Designing a minibinder against a bacterial BadM/Rrf2 family transcriptional regulator

The starting design is a 77-residue helical minibinder that rests its second and third helices, and the loop between them, against a BadM/Rrf2 family transcriptional regulator. All structures here are modeled, and every verdict on binding is a prediction drawn from those models, not a measurement.

Target sequence: MLVSTKGRHALRALVDLAEHQAAGYIPLKQIADRQSISEKYLESILSSLVQHGLLLGRRGRGGGYRLARNARRCTVMSVLTLTEGSISAVPCLEGRSTGCHRASRCRTLAMWEGLDSLVRTYLEGVTIADLMRSPKMAIAAPDARQTTARPGEVSVSDDRVQDP

Starting binder: GLEGMSQKELVRRLIEELREFLRRNPNPSEDEIDEEFIRLQQKFYGYLDRDRLSDIFAFLYDNFDDDIEEFLREIEQ

Predicted structure:
Amino acid sequence: MLVSTKGRHALRALVDLAEHQAAGYIPLKQIADRQSISEKYLESILSSLVQHGLLLGRRGRGGGYRLARNARRCTVMSVLTLTEGSISAVPCLEGRSTGCHRASRCRTLAMWEGLDSLVRTYLEGVTIADLMRSPKMAIAAPDARQTTARPGEVSVSDDRVQDP
Amino acid sequence: GLEGMSQKELVRRLIEELREFLRRNPNPSEDEIDEEFIRLQQKFYGYLDRDRLSDIFAFLYDNFDDDIEEFLREIEQ
């Protein structure tokens, strides 16, 4: 199971839109410049997301892209399903794969199905809005909470411990 | 299908399908609304003009509430 460059760039572009769009459309060039993605490549990704209803896209003056629904309702799983097709740990669990000839005898199949279920559940629980504010999984940087740069970005400003 | 329909016919069909959804689901959850909006966007993509489709759904996502029928009458025009 490997997320492609297309999937990673799609997620970065959607987070960029969520952070900058307010209520309007963001021109392709602005997204491409901030994310360091070529305009042509980014256009192919975003056009596919428009086709599948995750983005809205306008060509006229004042045009560009915006999220269709609120970032709080756009899951990472929904994005990666479109960019990757199938998200499976092994080929024999991919929807249109040729299938494993040993499926009825495979002693590890149930384990792989369990892993796929855990991954799907996790990614369905992460939204584009969560990526705008998510803390790092690792130990926070020494000064992360003391800098206002975050929203900071990297940081753990809504630390659940402290919360949390 | 949608093949051969004029842009005006496509808008009317989209509105008709949305009205039918609301009749079957008089108090739809946010998830049900999101699923139907995605279905309609995908169905009409490539048929209805892209800017027109985007304008319709931008309004629907931003203003979906008690006045949906008034909005639908406005976009039929």
């Amino acid at each position: 199971m490997l997320v492609s460059t297309k999937g990673r760039h799609a997620l970065r572009a959607l987070v960029d839109l969520a952070e900058h769009q307010a209520a309007g459309y963001i021109p392709l060039k602005q997204i491409a410049d901030r994310q360091s993605i070529s305009e042509k490549y980014l256009e192919s990704i975003l056009s596919s997301l428009v086709q599948h209803g995750l983005l809205l896209g306008r060509r006229g003056r004042g045009g560009g892209y915006r999220l269709a629904r609120n970032a709080r309702r756009c899951t990472v799983m929904s994005v990666l399903t479109l960019t990757e097709g199938s998200i499976s740990a092994v080929p024999c669990l991919e929807g249109r794969s040729t299938g494993c000839h040993r499926a009825s005898r495979c002693r590890t199949l149930a384990m792989w199905e369990g892993l796929d279920s855990l991954v799907r559940t996790y990614l369905e629980g992460v939204t584009i809005a969560d990526l705008m504010r998510s803390p790092k999984m690792a130990i926070a940087a020494p000064d992360a909470r003391q800098t206002t740069a975050r929203p900071g970005e990297v940081s753990v400003s809504d630390d659940r411990v402290q919360d949390p | 299908g949608l093949e051969g329909m004029s842009q005006k016919e496509l808008v009317r069909r989209l509105i008709e399908e949305l009205r039918e959804f609301l009749r079957r689901n008089p108090n739809p959850s946010e998830d049900e609304i999101d699923e139907e909006f995605i279905r309609l966007q995908q169905k009409f993509y490539g048929y209805l003009d892209r800017d027109r489709l985007s304008d319709i759904f931008a309004f629907l996502y931003d203003n979906f509430d008690d006045d949906i029928e008034e909005f639908l009458r406005e976009i039929e025009q």

On helix 2, the binder's E30, D31 and D34 gather around the target's R73, while Q41 and Q42 meet the target's G53 and H52. Y45, in the binder's loop, lies on the target's V50 and Q51. Helix 3 runs along the target's L56 to G60 and reaches R66, A68 and R69. Each step edits the parent sequence, meaning the best design so far, and is compared with it.

1. True or false: Y45F with Y61R strengthens predicted binding? The loop's Y45 lies on the target's V50 and Q51, and Y61 of helix 3 on its A68 and R69. False; predicted binding gets much weaker. F45 keeps the tyrosine's contacts, while R61 hydrogen-bonds to the backbone of A68 but leaves R69. Trading a ring for a positive charge among target arginines is the likelier problem, though the edits are not tested separately.

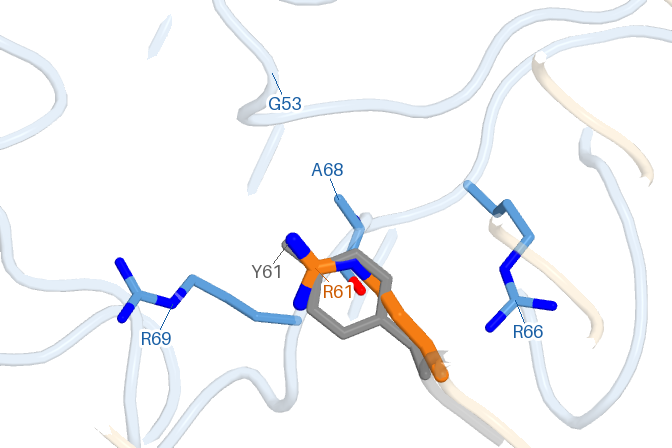
Y61R, with the old side chain in gray, the new one in orange, and the target's G53, R66, A68 and R69 in blue. Each close-up shows one of several predicted models, with close polar atoms joined by dashes; the text goes by what most predictions agree on, which may be fewer bonds.

2. Does Q41E, which changes a helix 2 glutamine resting against the target's G53, leave predicted binding increased, decreased or unchanged? Sharply decreased, and the model can no longer place the binder with confidence. Glutamate is nearly the same shape as glutamine, so its charge is the probable cause: this uncharged patch offers little to repay the cost of shedding water.

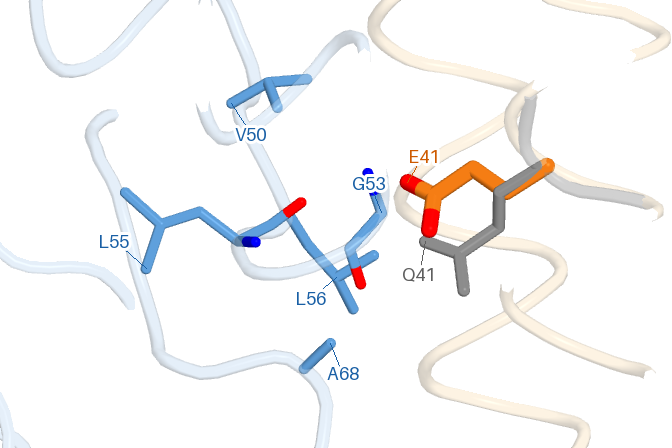
Q41E laid onto the parent's pose, near the target's V50, G53, L55, L56 and A68.

3. True or false: D34G with Y61F would cost the binder some predicted binding? D34 on helix 2 forms a salt bridge with the target's R73, and Y61 lies on its A68 and R69. True, a great deal is lost, and no reliable pose emerges. Glycine removes the charge and tends to loosen a helix, while phenylalanine removes a hydroxyl. Either edit could contribute.

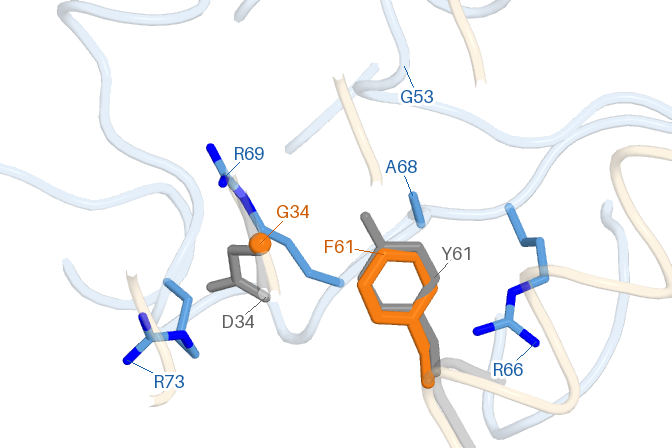
Y61F and D34G laid onto the parent's pose, with the target's G53, R66, A68, R69 and R73.

4. Would E30I, replacing a helix 2 glutamate that leans on the target's R73 and pairs with its charge, outcompete the parent sequence? No, it is predicted to lose badly, and its placement is uncertain. Isoleucine cannot form a salt bridge, which suggests that this position needs charge more than nonpolar bulk.

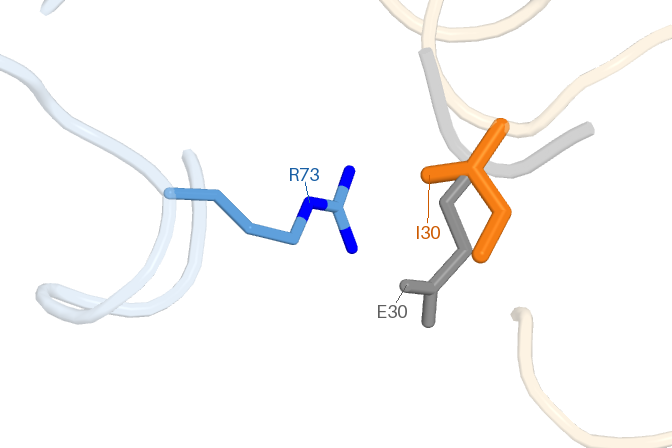
E30I beside the target's R73.

5. True or false: E30F with D51N improves predicted binding? E30 pairs with the target's R73, while D51 on helix 3 touches its R58 and hydrogen-bonds to the backbone of R59 and G60. False; modeled binding is weaker. F30 lies against R69 and R73, and N51 keeps its hold on R58 and R59 but not G60. The binder's D31 and D34 also lose their salt bridges to R73, and Q41 leaves G53. The ring's packing apparently cannot make up for all this, although the blame cannot be divided between the edits.

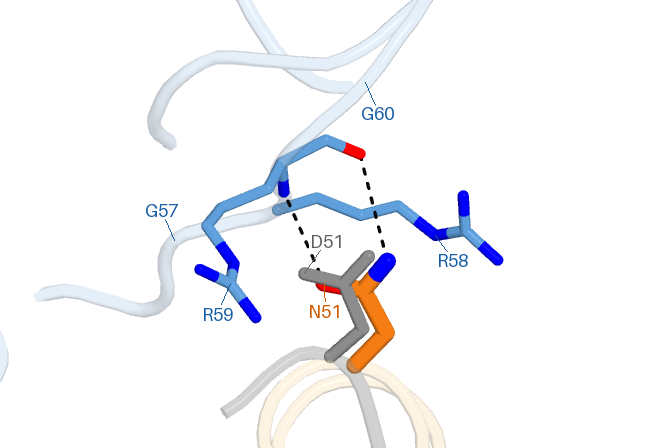
D51N with the target's G57, R58, R59 and G60.

6. How would you classify predicted binding after A58M: increased, decreased or unchanged? This helix 3 alanine only grazes the target's Y25, L56 and R66. The answer is decreased. Methionine reaches Y25 and R66, and the binder's D55 gains a hydrogen bond to Y25, but Q41 comes away from G53. A larger side chain here may disturb how the rest of the binder sits.

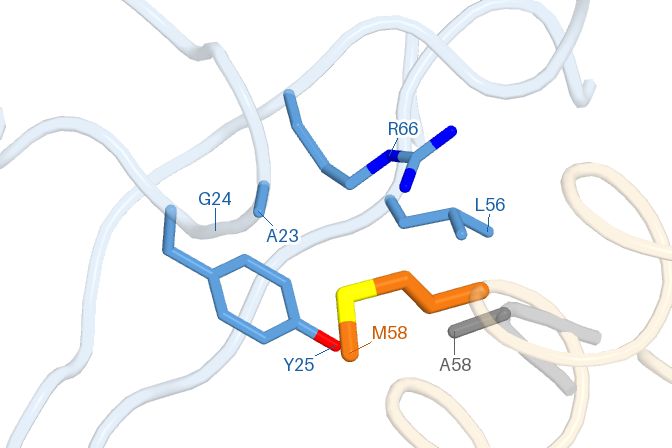
A58M among the target's A23, G24, Y25, L56 and R66.

7. True or false: R50Q would give up some predicted binding? R50 on helix 3 hydrogen-bonds to the target's Y65 and lies against its R59, a residue of the same charge. False; the binder is predicted to gain. Q50 nestles against G57 and R59, hydrogen-bonding to R59 and to the backbone of G57. The likely reason is that a neutral amide ends the repulsion while still making polar contacts. R50Q joins the parent sequence.

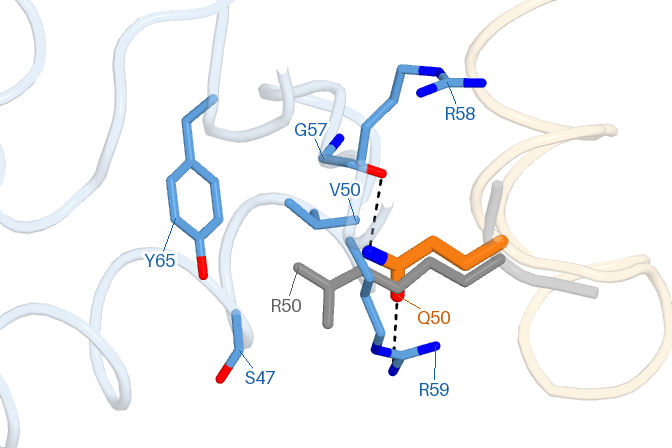
R50Q with the target's S47, V50, G57, R58, R59 and Y65.

8. Would D34K beat this new parent sequence, in which D34 of helix 2 bridges to both R69 and R73 of the target? No, it is expected to lose by a wide margin. K34 rests against the like-charged R69, and the binder's D31 also loses its salt bridge to R73. Reversing the charge appears to turn attraction into repulsion and unsettle the neighboring acid.

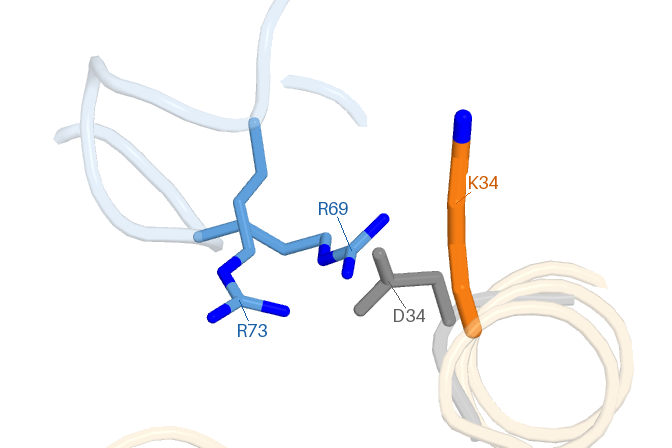
D34K facing the target's R69 and R73.

9. True or false: I38L with Q41Y tightens predicted binding? Both sit on helix 2, where I38 just brushes the target's H52, G53 and R69, and Q41 rests on G53. True, predicted binding improves. L38 settles onto G53, while Y41 spreads across V50, G53 and L56 and hydrogen-bonds to the backbone of V50. Elsewhere, D34 loses its bridge to R69, Q42 its packing against H52, and Q50 its hydrogen bond to G57. Better coverage of the uncharged patch plausibly outweighs these losses, though neither edit can claim the credit alone. Both are carried forward alongside R50Q.

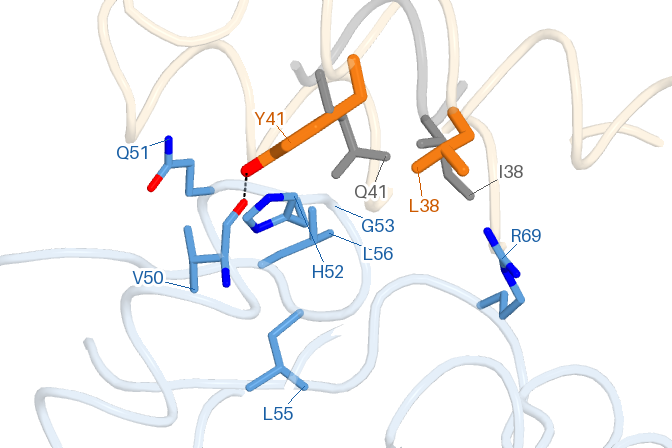
Q41Y and I38L with the target's V50, Q51, H52, G53, L55, L56 and R69.

10. Is predicted binding increased, decreased or unchanged by Y41I with D49W? Y41 covers the target's V50, G53 and L56 and bonds to the V50 backbone, while the loop's D49 has no lasting contact. It is greatly decreased. I41 touches only G53, and W49 finds no steady partner, although the binder's Q42 and Q50 recover contacts with H52 and G57. Losing the tyrosine's reach and hydrogen bond is the simplest explanation, but the tryptophan could also affect the loop.

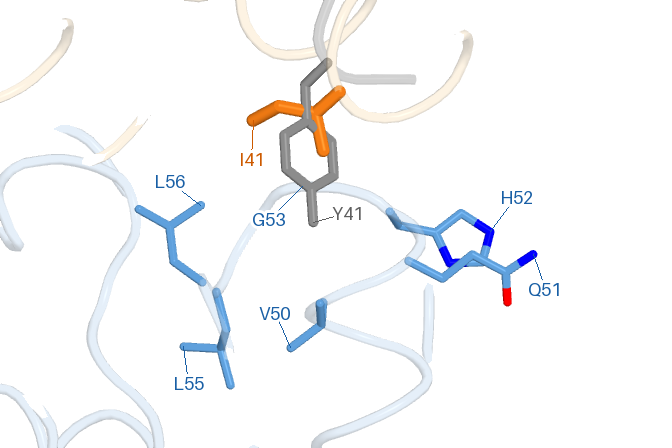
Y41I with the target's V50, Q51, H52, G53, L55 and L56.

11. True or false: Y45N with D55Q would sacrifice some predicted binding? The loop's Y45 lies on the target's V50 and Q51, and D55 on helix 3 forms a salt bridge with its R58. True, and the predicted loss is large. N45 hydrogen-bonds to the backbone of Q51 but lacks the ring's packing, and Q55 makes no steady contact. Either the uncovered surface or the missing charge could be responsible.

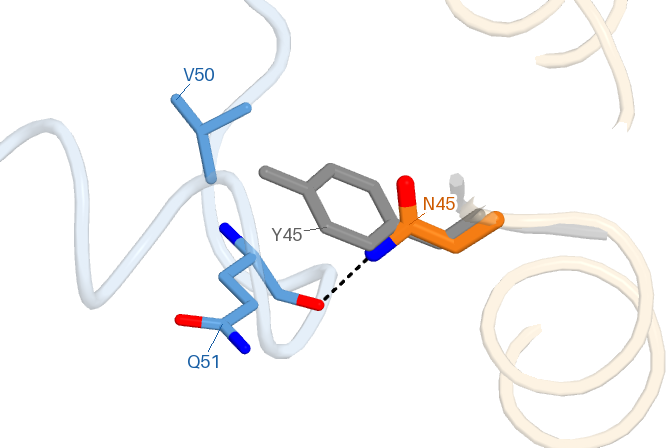
Y45N beside the target's V50 and Q51.

12. Would E30D with F57Q outcompete the parent sequence? E30 now bridges to the target's R72 and R73, and F57 on helix 3 rests on its L56. No, the prediction has it losing. D30 keeps the charge but scarcely reaches R73, so length seems to matter too. Q57 still touches L56, though a polar amide is probably a poorer partner for leucine. Their separate effects are unknown.

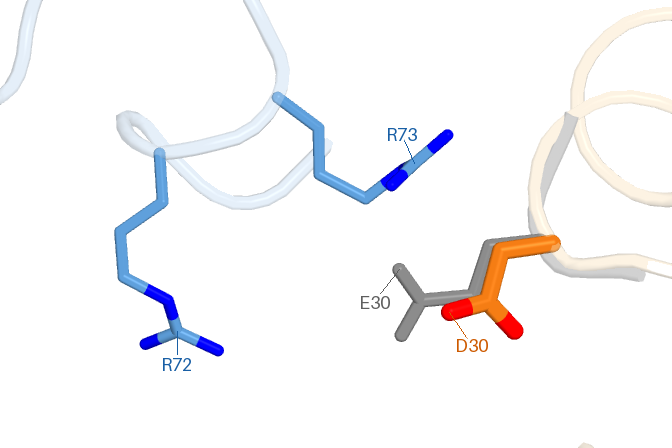
E30D near the target's R72 and R73.

13. True or false: Y41E with A58Q strengthens modeled binding? Y41 spans the target's V50, G53 and L56, while A58 lightly touches its Y25, L56 and R66. False; predicted binding falls steeply, with no trustworthy pose. This fits step 2, where glutamate alone at position 41 is heavily penalized, although enlarging position 58 may add to the damage.

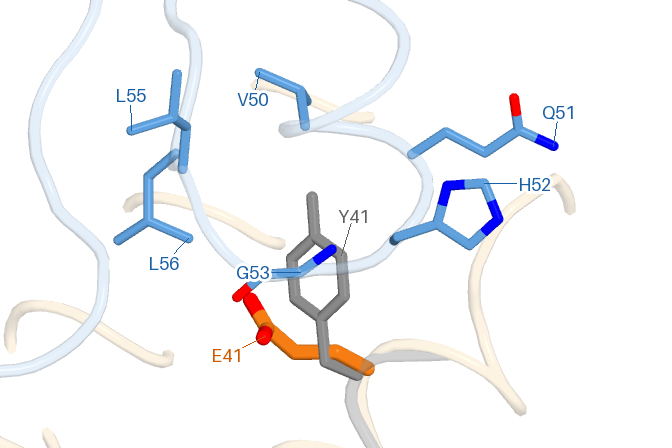
Y41E laid onto the parent's pose, with the target's V50, Q51, H52, G53, L55 and L56.

14. Does A58V, a modest enlargement of the helix 3 alanine near the target's Y25, L56 and R66, raise predicted binding, lower it or leave it unchanged? It lowers it. Valine presses against Y25 and R66, so the new contacts do not explain the decline. Taken with methionine and glutamine, it suggests a preference for a small side chain, and valine is also less suited to a helix than alanine.

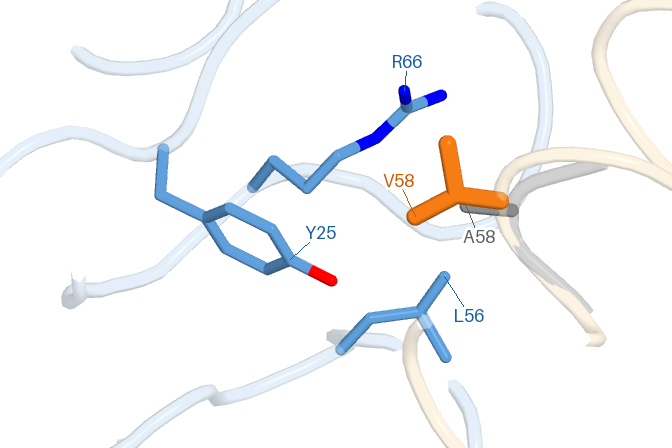
A58V with the target's Y25, L56 and R66.

15. True or false: E30K with Y61R would cost predicted binding? E30 pairs with the target's R72 and R73, and Y61 lies on its A68 and R69. True, the expected cost is heavy. K30 touches R73 without any salt bridge, and R61 bonds to the A68 backbone but sits against the like-charged R69. The binder's Q50 and D51 gain contacts with G57 and R59, while Y45 slips off V50. Both edits bring positive charge toward arginines, so both may contribute.

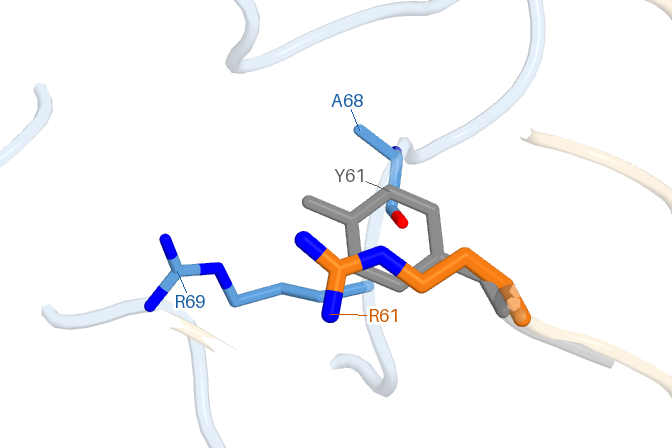
Y61R beside the target's A68 and R69, with the old binder laid onto the new pose.

16. Would D55E, lengthening the helix 3 acid that pairs with the target's R58, outcompete the parent sequence? Plausibly not; they are predicted to be evenly matched, so D55 stays. E55 makes no steady contact, which suggests that this salt bridge is dispensable, at least while the charge remains. That points tentatively to Y45N as the costlier edit in step 11.

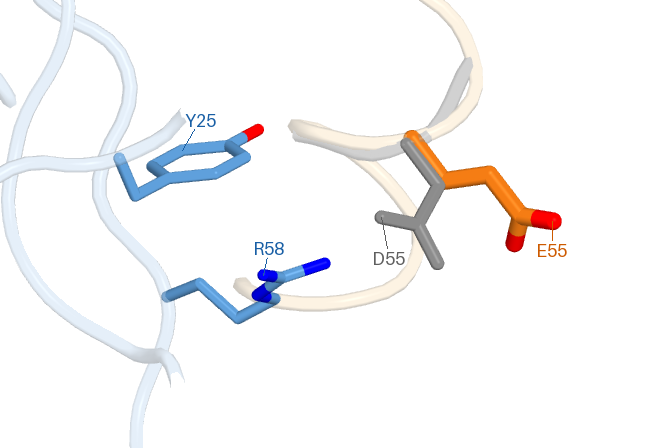
D55E near the target's Y25 and R58.

The best design overall is the one from step 9, carrying I38L, Q41Y and R50Q. It has a confidently modeled interface and is predicted to bind far better than the starting design.

Final binder: GLEGMSQKELVRRLIEELREFLRRNPNPSEDEIDEEFLRLYQKFYGYLDQDRLSDIFAFLYDNFDDDIEEFLREIEQ

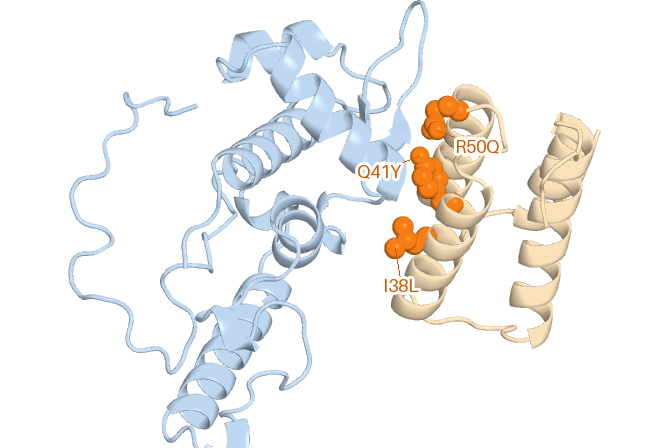
The final complex, with the target in pale blue, the binder in pale orange, and the side chains that differ from the start as orange spheres.

Against this target, the predictions favor acids facing the arginines and uncharged packing between them. On helix 2, binder positions 30, 31 and 34 supply negative charge to the target's R73, with glutamate at 30 long enough to reach R72 as well. Leucine at 38 and tyrosine at 41, favored as a pair, join the ring at 45 to cover the patch around the target's V50, Q51 and G53.

On helix 3, the favored design keeps aromatic rings at 57 and 61, against the target's L56 and its A68 and R69. Aspartates at 51 and 62 engage the target's R59 backbone and R66, though 62 is never varied, and either acid serves at 55. Position 58 fares best as alanine. Neutral glutamine is preferred to arginine at 50, probably for the repulsion it removes, since it holds no steady contact in the final model.

The predictions argue against positive charge near the target's arginines, against removing the acids at binder positions 30 and 34, against an acid at 41, and against extra bulk at 58, even when that bulk adds contacts.